# Reshaping a minibinder against a DUF4279 protein

The target was a DUF4279 domain-containing protein from Methylobacteriaceae, or possibly one domain of it. The site covered several strands, where aromatic and charged side chains lay together, and neighboring loops rich in arginine.

Target sequence: MERDRTRISLRIRHPSRTAAELCGALPFAPGRTWDVGAPRTDPRGTPRPGRYGESYATFPLSEGAGPPAEAVAATAERVAPYGERFLAWRAEGGTVEFFVGWFMEGGNAGDEFGPELLSRLGALGIGLSLDIYSGADA

The starting design was a helical minibinder of 72 residues: MEFAELLEEALINSGALEEMNKLYKKANPSERKRLIRETQEFGWYLKENYPEEIEDEAKELVEEYIEILKKN

Modelled complex:
Amino acid sequence: MERDRTRISLRIRHPSRTAAELCGALPFAPGRTWDVGAPRTDPRGTPRPGRYGESYATFPLSEGAGPPAEAVAATAERVAPYGERFLAWRAEGGTVEFFVGWFMEGGNAGDEFGPELLSRLGALGIGLSLDIYSGADA
Amino acid sequence: MEFAELLEEALINSGALEEMNKLYKKANPSERKRLIRETQEFGWYLKENYPEEIEDEAKELVEEYIEILKKN
């Protein structure tokens, strides 16, 4: 039997700091990065008009079996030492979030984000973005 | 070629969709579930890495291919 799977990346946007500054402040290996003002690109290799309006950095942090709340909680603890940086970046106009992929086994599932977890994410300045995919049988 | 490599190739080469369909048709039901999940995870990857450029195109590719897989 397949189980739900969850993937989590830390995703940061900033109107003025460079991606190198964001990455240098964290110990995690970055995924996708770009600087504010850089030319746009797409995954087909096609240039797009315009330039990015803010810097971007992602950090893949978690993947595994199960619905999202436990993985989010564990990932929040991994990034907790850097919460002051997240809050500072948000005060500067940036955003910090977990981008969560929830790949469900079936067509219906739920998971509980308890008040301690929600309070923890809020205290760290981390938003939660859920991207949910129903299972093959749905 | 691996199915994940074919997903990336399908962004630029419609022939990759035909090869993906052949792999799907050979797969047993459990393997088909895995291939659909890999397609979904690729869509998530595209949203993570190209959020401003590709949301509509990534959604169209993933939805089109999942629909083809479910029909066959």
């Amino acid at each position: 039997m397949e189980r739900d799977r969850t993937r989590i990346s830390l995703r940061i946007r900033h109107p003025s700091r460079t991606a190198a500054e964001l990455c240098g402040a964290l110990p995690f290996a970055p995924g996708r990065t770009w600087d504010v003002g850089a030319p746009r690109t797409d995954p087909r290799g096609t240039p797009r008009p315009g330039r990015y309006g803010e810097s971007y950095a992602t950090f893949p942090l978690s993947e595994g079996a199960g619905p999202p709340a436990e993985a989010v909680a564990a990932t929040a603890e991994r990034v907790a030492p850097y919460g002051e940086r997240f809050l500072a970046w948000r005060a500067e106009g940036g955003t910090v979030e977990f981008f969560v992929g929830w790949f469900m086994e079936g067509g219906n599932a739920g998971d509980e984000f308890g008040p301690e977890l929600l309070s923890r994410l809020g205290a760290l300045g981390i938003g939660l973005s859920l991207d949910i995919y129903s299972g093959a049988d749905a | 070629m691996e199915f994940a490599e074919l997903l990336e190739e399908a962004l630029i080469n419609s022939g990759a969709l035909e090869e993906m369909n052949k792999l799907y048709k050979k797969a047993n039901p459990s393997e088909r579930k895995r291939l659909i999940r890999e397609t979904q995870e690729f869509g998530w990857y595209l949203k993570e890495n190209y959020p401003e450029e590709i949301e509509d195109e990534a959604k169209e590719l993933v939805e089109e291919y999942i629909e083809i897989l479910k029909k066959n």

All structures and outcomes here were computed, and none was measured in the lab. Each candidate was made from the best design so far, called the working design, and compared with it. Changes always refer to binder residues.

## Arg34Met and Glu53Tyr

Arg34Met in helix 3 and Glu53Tyr in helix 4 were together predicted to be harmless, but brought no gain and were not kept. Glu53 had formed a salt bridge with target Arg40 and hydrogen bonds with target Arg48 and Tyr52. The tyrosine instead lay against target Pro43 and hydrogen-bonded to Arg44, while Met34 reached target Met1. The new contacts may have offset the lost ones.

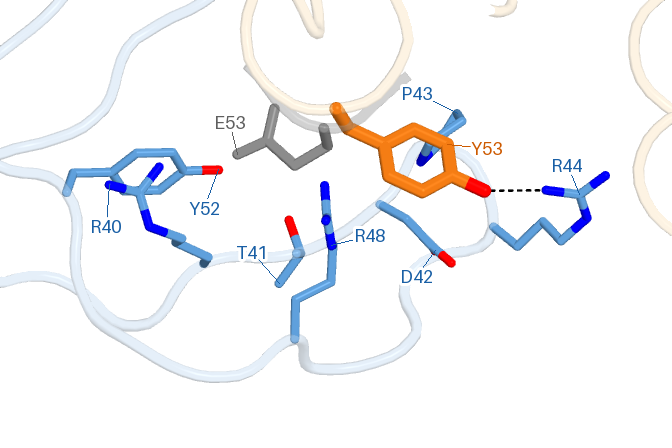
Glu53Tyr with the old side chain in gray, the new one in orange and target residues, including Arg40, Pro43 and Arg44, in blue. Here and below, any dashes link polar atoms that lie close in one sampled model; only those that persist from model to model count as bonds in the text.

## Glu52Val and Glu53Pro

The candidate with Glu52Val and Glu53Pro came out behind in the prediction and was dropped. Both glutamates, near the start of helix 4, had paired with target Arg40. Valine only grazed it, and proline rested against it with no charge to offer. Lost salt bridges or proline's constraint on the backbone could have been responsible.

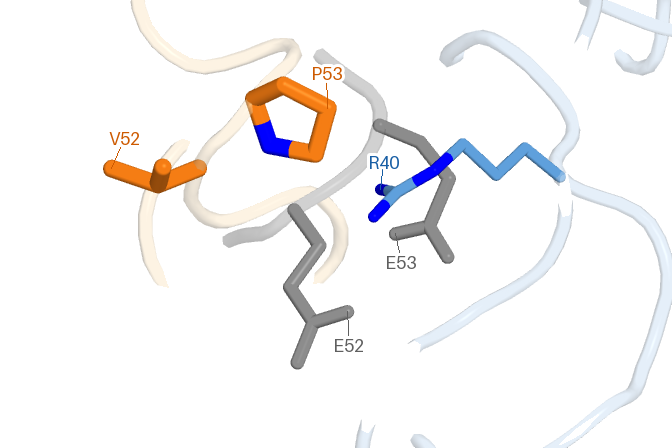
Glu52Val and Glu53Pro beside target Arg40, with the old binder laid onto the new pose.

## Asn49Phe

Asn49Phe, at the end of helix 3, had a neutral predicted effect and was not adopted. The backbone hydrogen bond with target Arg32 survived the swap, and phenylalanine added contact with target Gly31, apparently to little benefit.

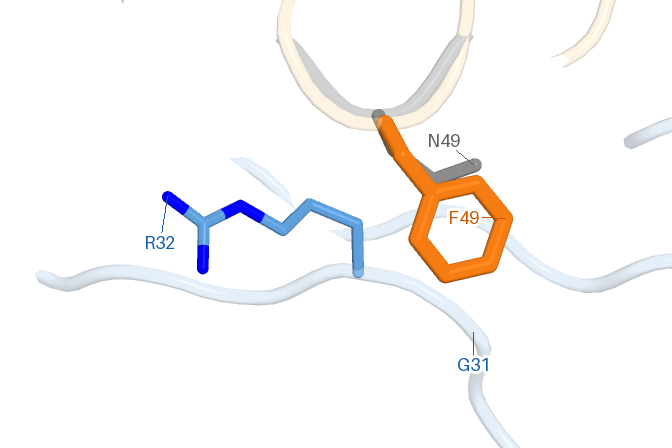
Asn49Phe beside target Gly31 and Arg32.

## Arg37Lys

With Arg37Lys in helix 3, the modelled interface held steady, so the working design stayed as it was. Lysine kept the salt bridge to target Glu105 but lost the one to Glu2 and a hydrogen bond to the target's Arg3 backbone. A close approach to the like-charged target Arg5 also disappeared, perhaps balancing those losses.

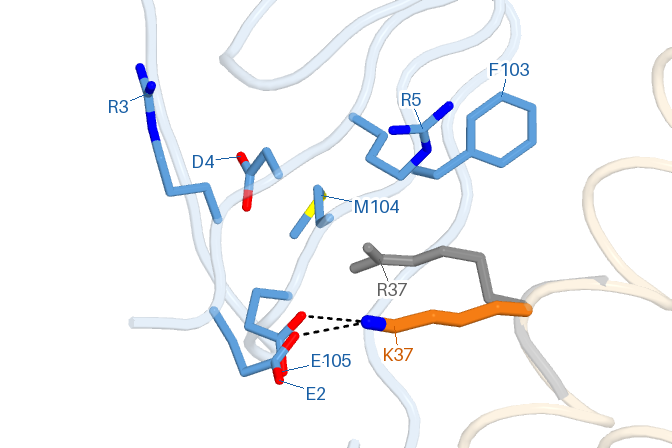
Arg37Lys among target residues including Glu2, Arg5 and Glu105.

## Trp44Ile and Tyr50Met

Combining Trp44Ile in helix 3 with Tyr50Met in the following loop was predicted to be harmful, and both were discarded. Trp44 had covered a patch including target Phe99, Gly101, Phe103 and Tyr133, while Tyr50 had touched target Arg32, Asp42 and Pro43. The altered binder could not be placed reliably, so its contacts offered no explanation.

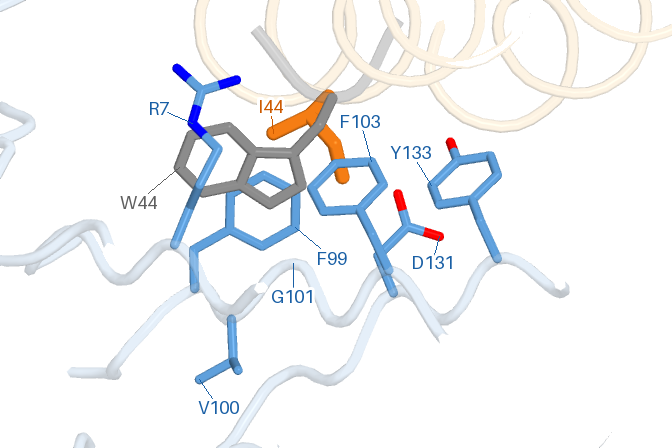
Trp44Ile with target residues including Phe99, Phe103 and Tyr133.

## Glu48His

Glu48His in helix 3 came out level in the prediction and was set aside. Histidine reproduced the glutamate's hydrogen bonds with target Ser9 and Tyr56 and its packing against target Thr58 and Phe99. This suggested that the position did not need a negative charge.

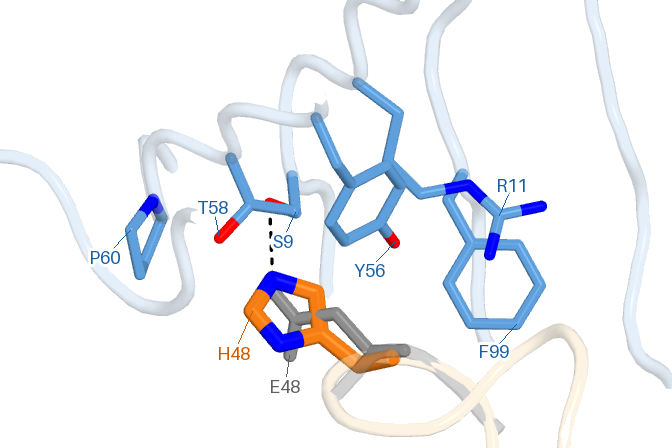
Glu48His with target residues including Ser9, Tyr56, Thr58 and Phe99.

## Lys47Glu and Tyr50Gln

The modelled interface deteriorated with Lys47Glu and Tyr50Gln, and neither was kept. Lys47, in helix 3, had made a salt bridge with target Asp131 and a hydrogen bond to target Tyr133. Glutamate lost both and set one negative charge beside another. Gln50 gave up target Arg32 and hydrogen-bonded to the target's Thr41 backbone. Repulsion was a plausible cause, though the loop change may have contributed.

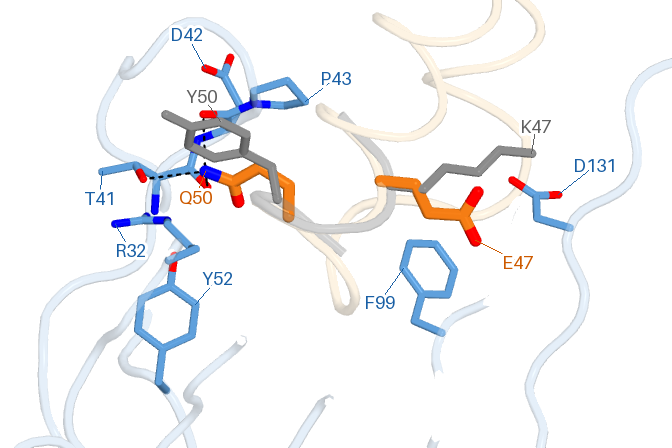
Lys47Glu and Tyr50Gln with target residues including Arg32, Thr41 and Asp131.

## Lys33Gly and Glu53Met

The predicted effect of Lys33Gly with Glu53Met was negative, and the pair was rejected. Glycine removed a salt bridge to target Asp137 and may have loosened helix 3. Methionine exchanged the glutamate's polar network for contact with target Pro43. Tyrosine had shed that network without a net penalty, so its loss alone seemed an incomplete explanation.

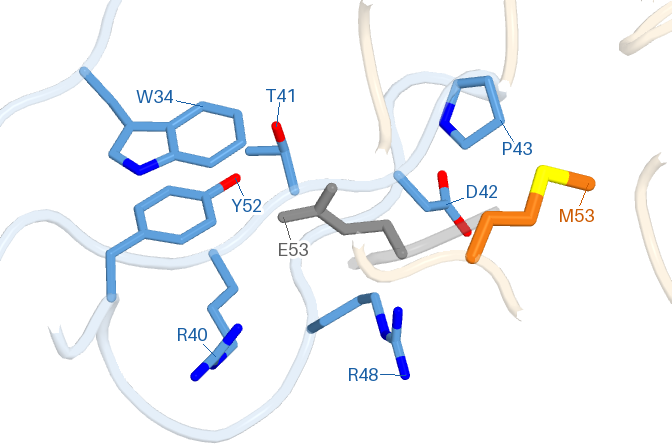
Glu53Met with target residues including Arg40, Pro43, Arg48 and Tyr52.

## Leu11Lys and Glu57Val

Leu11Lys in helix 1 and Glu57Val in helix 4 left the prediction about the same and were not carried forward. Lys11 stayed against target Pro43 and added a backbone hydrogen bond with target Arg44. Val57 traded a salt bridge to target Arg48 for contact with Pro43. Other acids may have compensated, as binder Asp56 paired with target Arg48, and binder Glu60 and Glu64 with target Arg44.

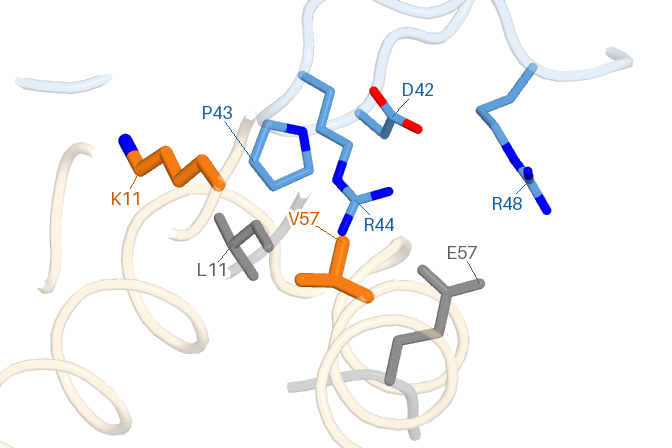
Leu11Lys and Glu57Val near target Asp42, Pro43, Arg44 and Arg48.

## Arg37Ser and Trp44Ala

Arg37Ser and Trp44Ala were jointly predicted to be harmless, leaving the working design in place. Serine made no lasting contact with the target. Alanine lost much of the tryptophan's footprint but still touched target Phe103 and Tyr133 and kept the backbone hydrogen bond to the latter. The contacts did not explain why so much packing could be spared.

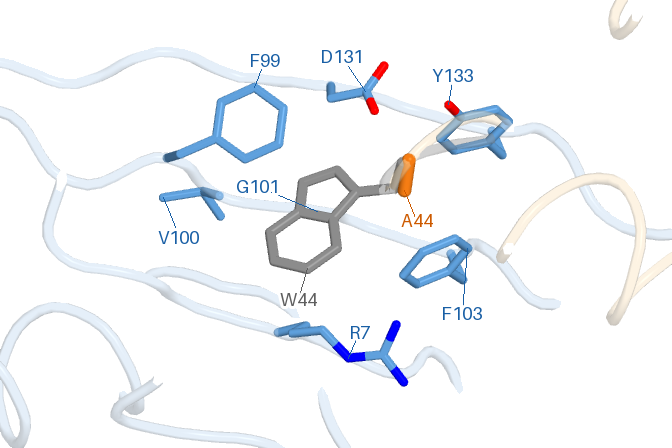
Trp44Ala with target residues including Phe99, Phe103 and Tyr133.

## Glu41Tyr

Glu41Tyr in helix 3 was predicted to be helpful, and this candidate became the working design. Glutamate had formed salt bridges with target Arg5 and Arg7. Tyrosine gave these up while staying against target Arg7 and Phe103. An aromatic ring can lie along both an arginine and another ring, which may have suited this spot better than a charge that is costly to draw out of water.

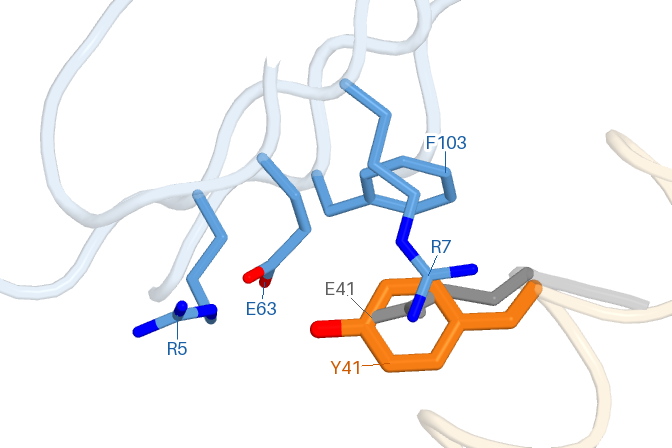
Glu41Tyr with target Arg5, Arg7, Glu63 and Phe103.

## Tyr41Glu and Tyr50Phe

Tyr41Glu with Tyr50Phe came out behind in the prediction, so both tyrosines stayed. Glu41 regained its salt bridges to target Arg5 and Arg7, and Phe50 touched the same target residues as Tyr50. Undoing the previous gain was probably enough to account for the decline.

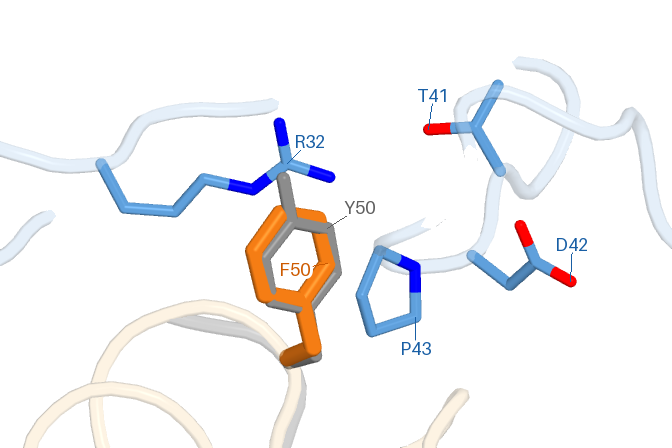
Tyr50Phe with target Arg32, Thr41, Asp42 and Pro43.

## Glu48Asn

The predicted effect of Glu48Asn was negligible, and glutamate was retained. Asparagine preserved the hydrogen bonds with target Ser9 and Tyr56 and added one to target Thr58. As with histidine, a different polar side chain seemed to serve equally well.

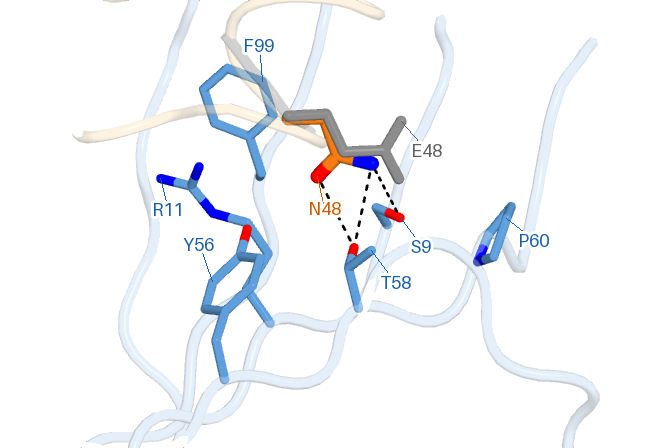
Glu48Asn with target residues including Ser9, Tyr56 and Thr58.

## Thr39Val and Tyr50Gln

Thr39Val in helix 3, together with Tyr50Gln, was predicted to be harmful and was not kept. Neither residue at binder position 39 held a steady target contact. Gln50 hydrogen-bonded to the backbone of target Thr41 and Asp42 but again lost target Arg32. Its presence in a second unfavorable pair cast suspicion on glutamine, although it was never tested alone.

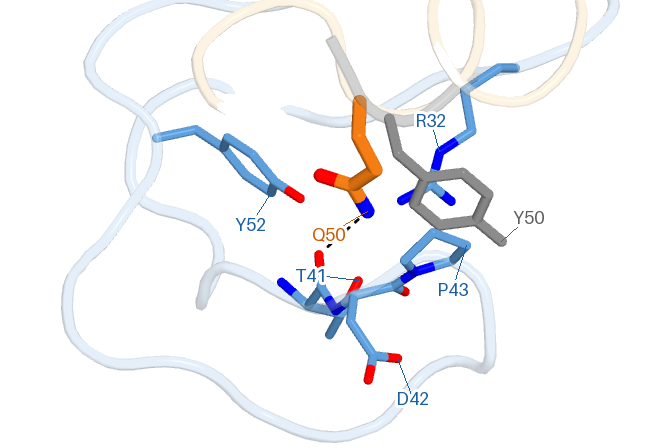
Tyr50Gln with target residues including Arg32, Thr41, Asp42 and Pro43.

## Lys47Arg and Lys59His

With Lys47Arg and Lys59His, the modelled interface improved, and both joined Tyr41 in the working design. Arg47 maintained the lysine's salt bridge to target Asp131 and its contacts with target Arg11 and Phe99. In helix 4, where Lys59 had lacked a stable partner, histidine hydrogen-bonded to target Asp131 and rested against target Tyr133. That added foothold was a plausible source of the gain, but the changes were not separated.

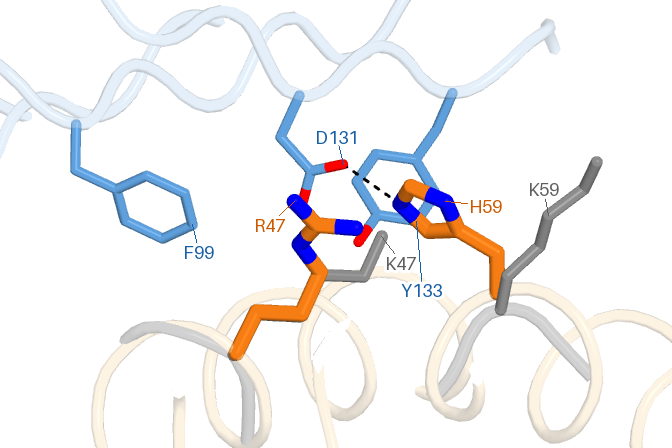
Lys47Arg and Lys59His with target Phe99, Asp131 and Tyr133.

## Phe42Leu and Trp44Phe

The candidate carrying Phe42Leu and Trp44Phe in helix 3 came out far behind in the prediction and was discarded. Phe44 retained all of the tryptophan's target partners, and position 42 had no steady ones before or after, so local contacts did not explain the drop. Binder Leu11 did lose target Pro43 and Arg44, possibly reflecting altered packing between the binder's helices.

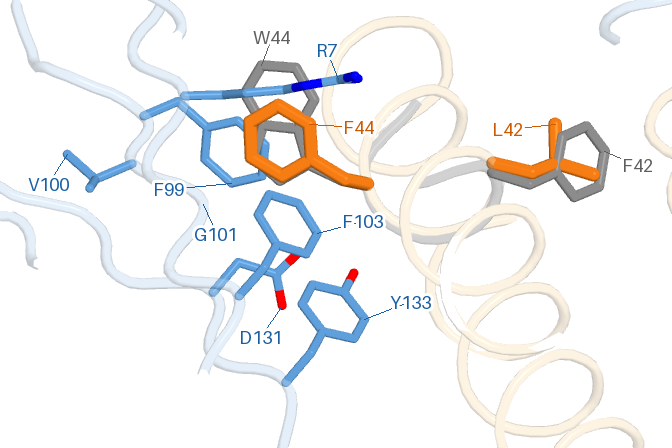
Phe42Leu and Trp44Phe with target residues including Phe99, Phe103 and Tyr133.

## Glu8Tyr

Glu8Tyr in helix 1 had a strongly negative predicted effect and was rejected. Glu8 had made no persistent target contact, whereas tyrosine lay against target Pro43 and Arg44 and hydrogen-bonded to the latter's backbone. Meanwhile binder Leu11 lost both residues and binder Leu46 lost Pro43, although binder Ile54 gained it. The ring may have displaced a better arrangement around this target loop.

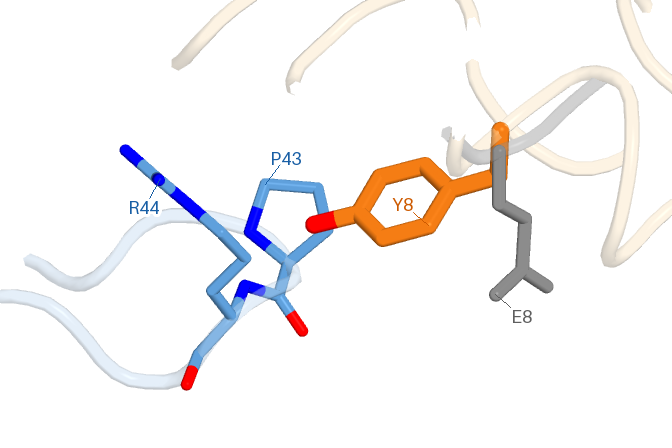
Glu8Tyr beside target Pro43 and Arg44.

## The design with Glu41Tyr, Lys47Arg and Lys59His

The best design carried Glu41Tyr, Lys47Arg and Lys59His, and it came out far ahead of the starting design in the prediction.

Final sequence: MEFAELLEEALINSGALEEMNKLYKKANPSERKRLIRETQYFGWYLRENYPEEIEDEAHELVEEYIEILKKN

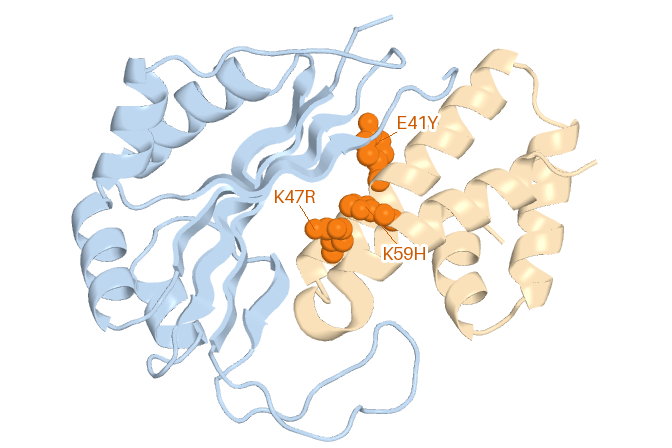
The whole final complex, with the target in pale blue, the binder in pale orange and the side chains changed by Glu41Tyr, Lys47Arg and Lys59His as orange spheres.

## What the predictions favored for this target

Binder helix 3 carried most of the modelled interface across the target's strands. The clearest preference was for tyrosine over glutamate at binder position 41, against target Arg7 and Phe103. The predictions also favored meeting target Asp131 with a positive side chain at binder position 47 and a histidine at 59, with arginine and histidine supported only as a pair.

Binder Trp44 covered a broad aromatic patch and remained the cautious choice, though the alanine candidate suggested it was not essential. Binder position 48 accepted several polar side chains that hydrogen-bonded to target Ser9, while 37 tolerated lysine and 49 phenylalanine. Around the target loop bearing Arg40, Pro43 and Arg44, the favored binder kept leucines at 11 and 46, tyrosine at 50 and glutamates at 52 and 53, although tyrosine at 53 was tolerated in one pairing.

The predictions argued most directly against tyrosine at binder position 8. With less certainty, because each came with another change, they also disfavored glutamate at 47, glutamine at 50, glycine at 33 and proline at 53. Phe42Leu combined with Trp44Phe was also a pair to avoid, conservative as it looked.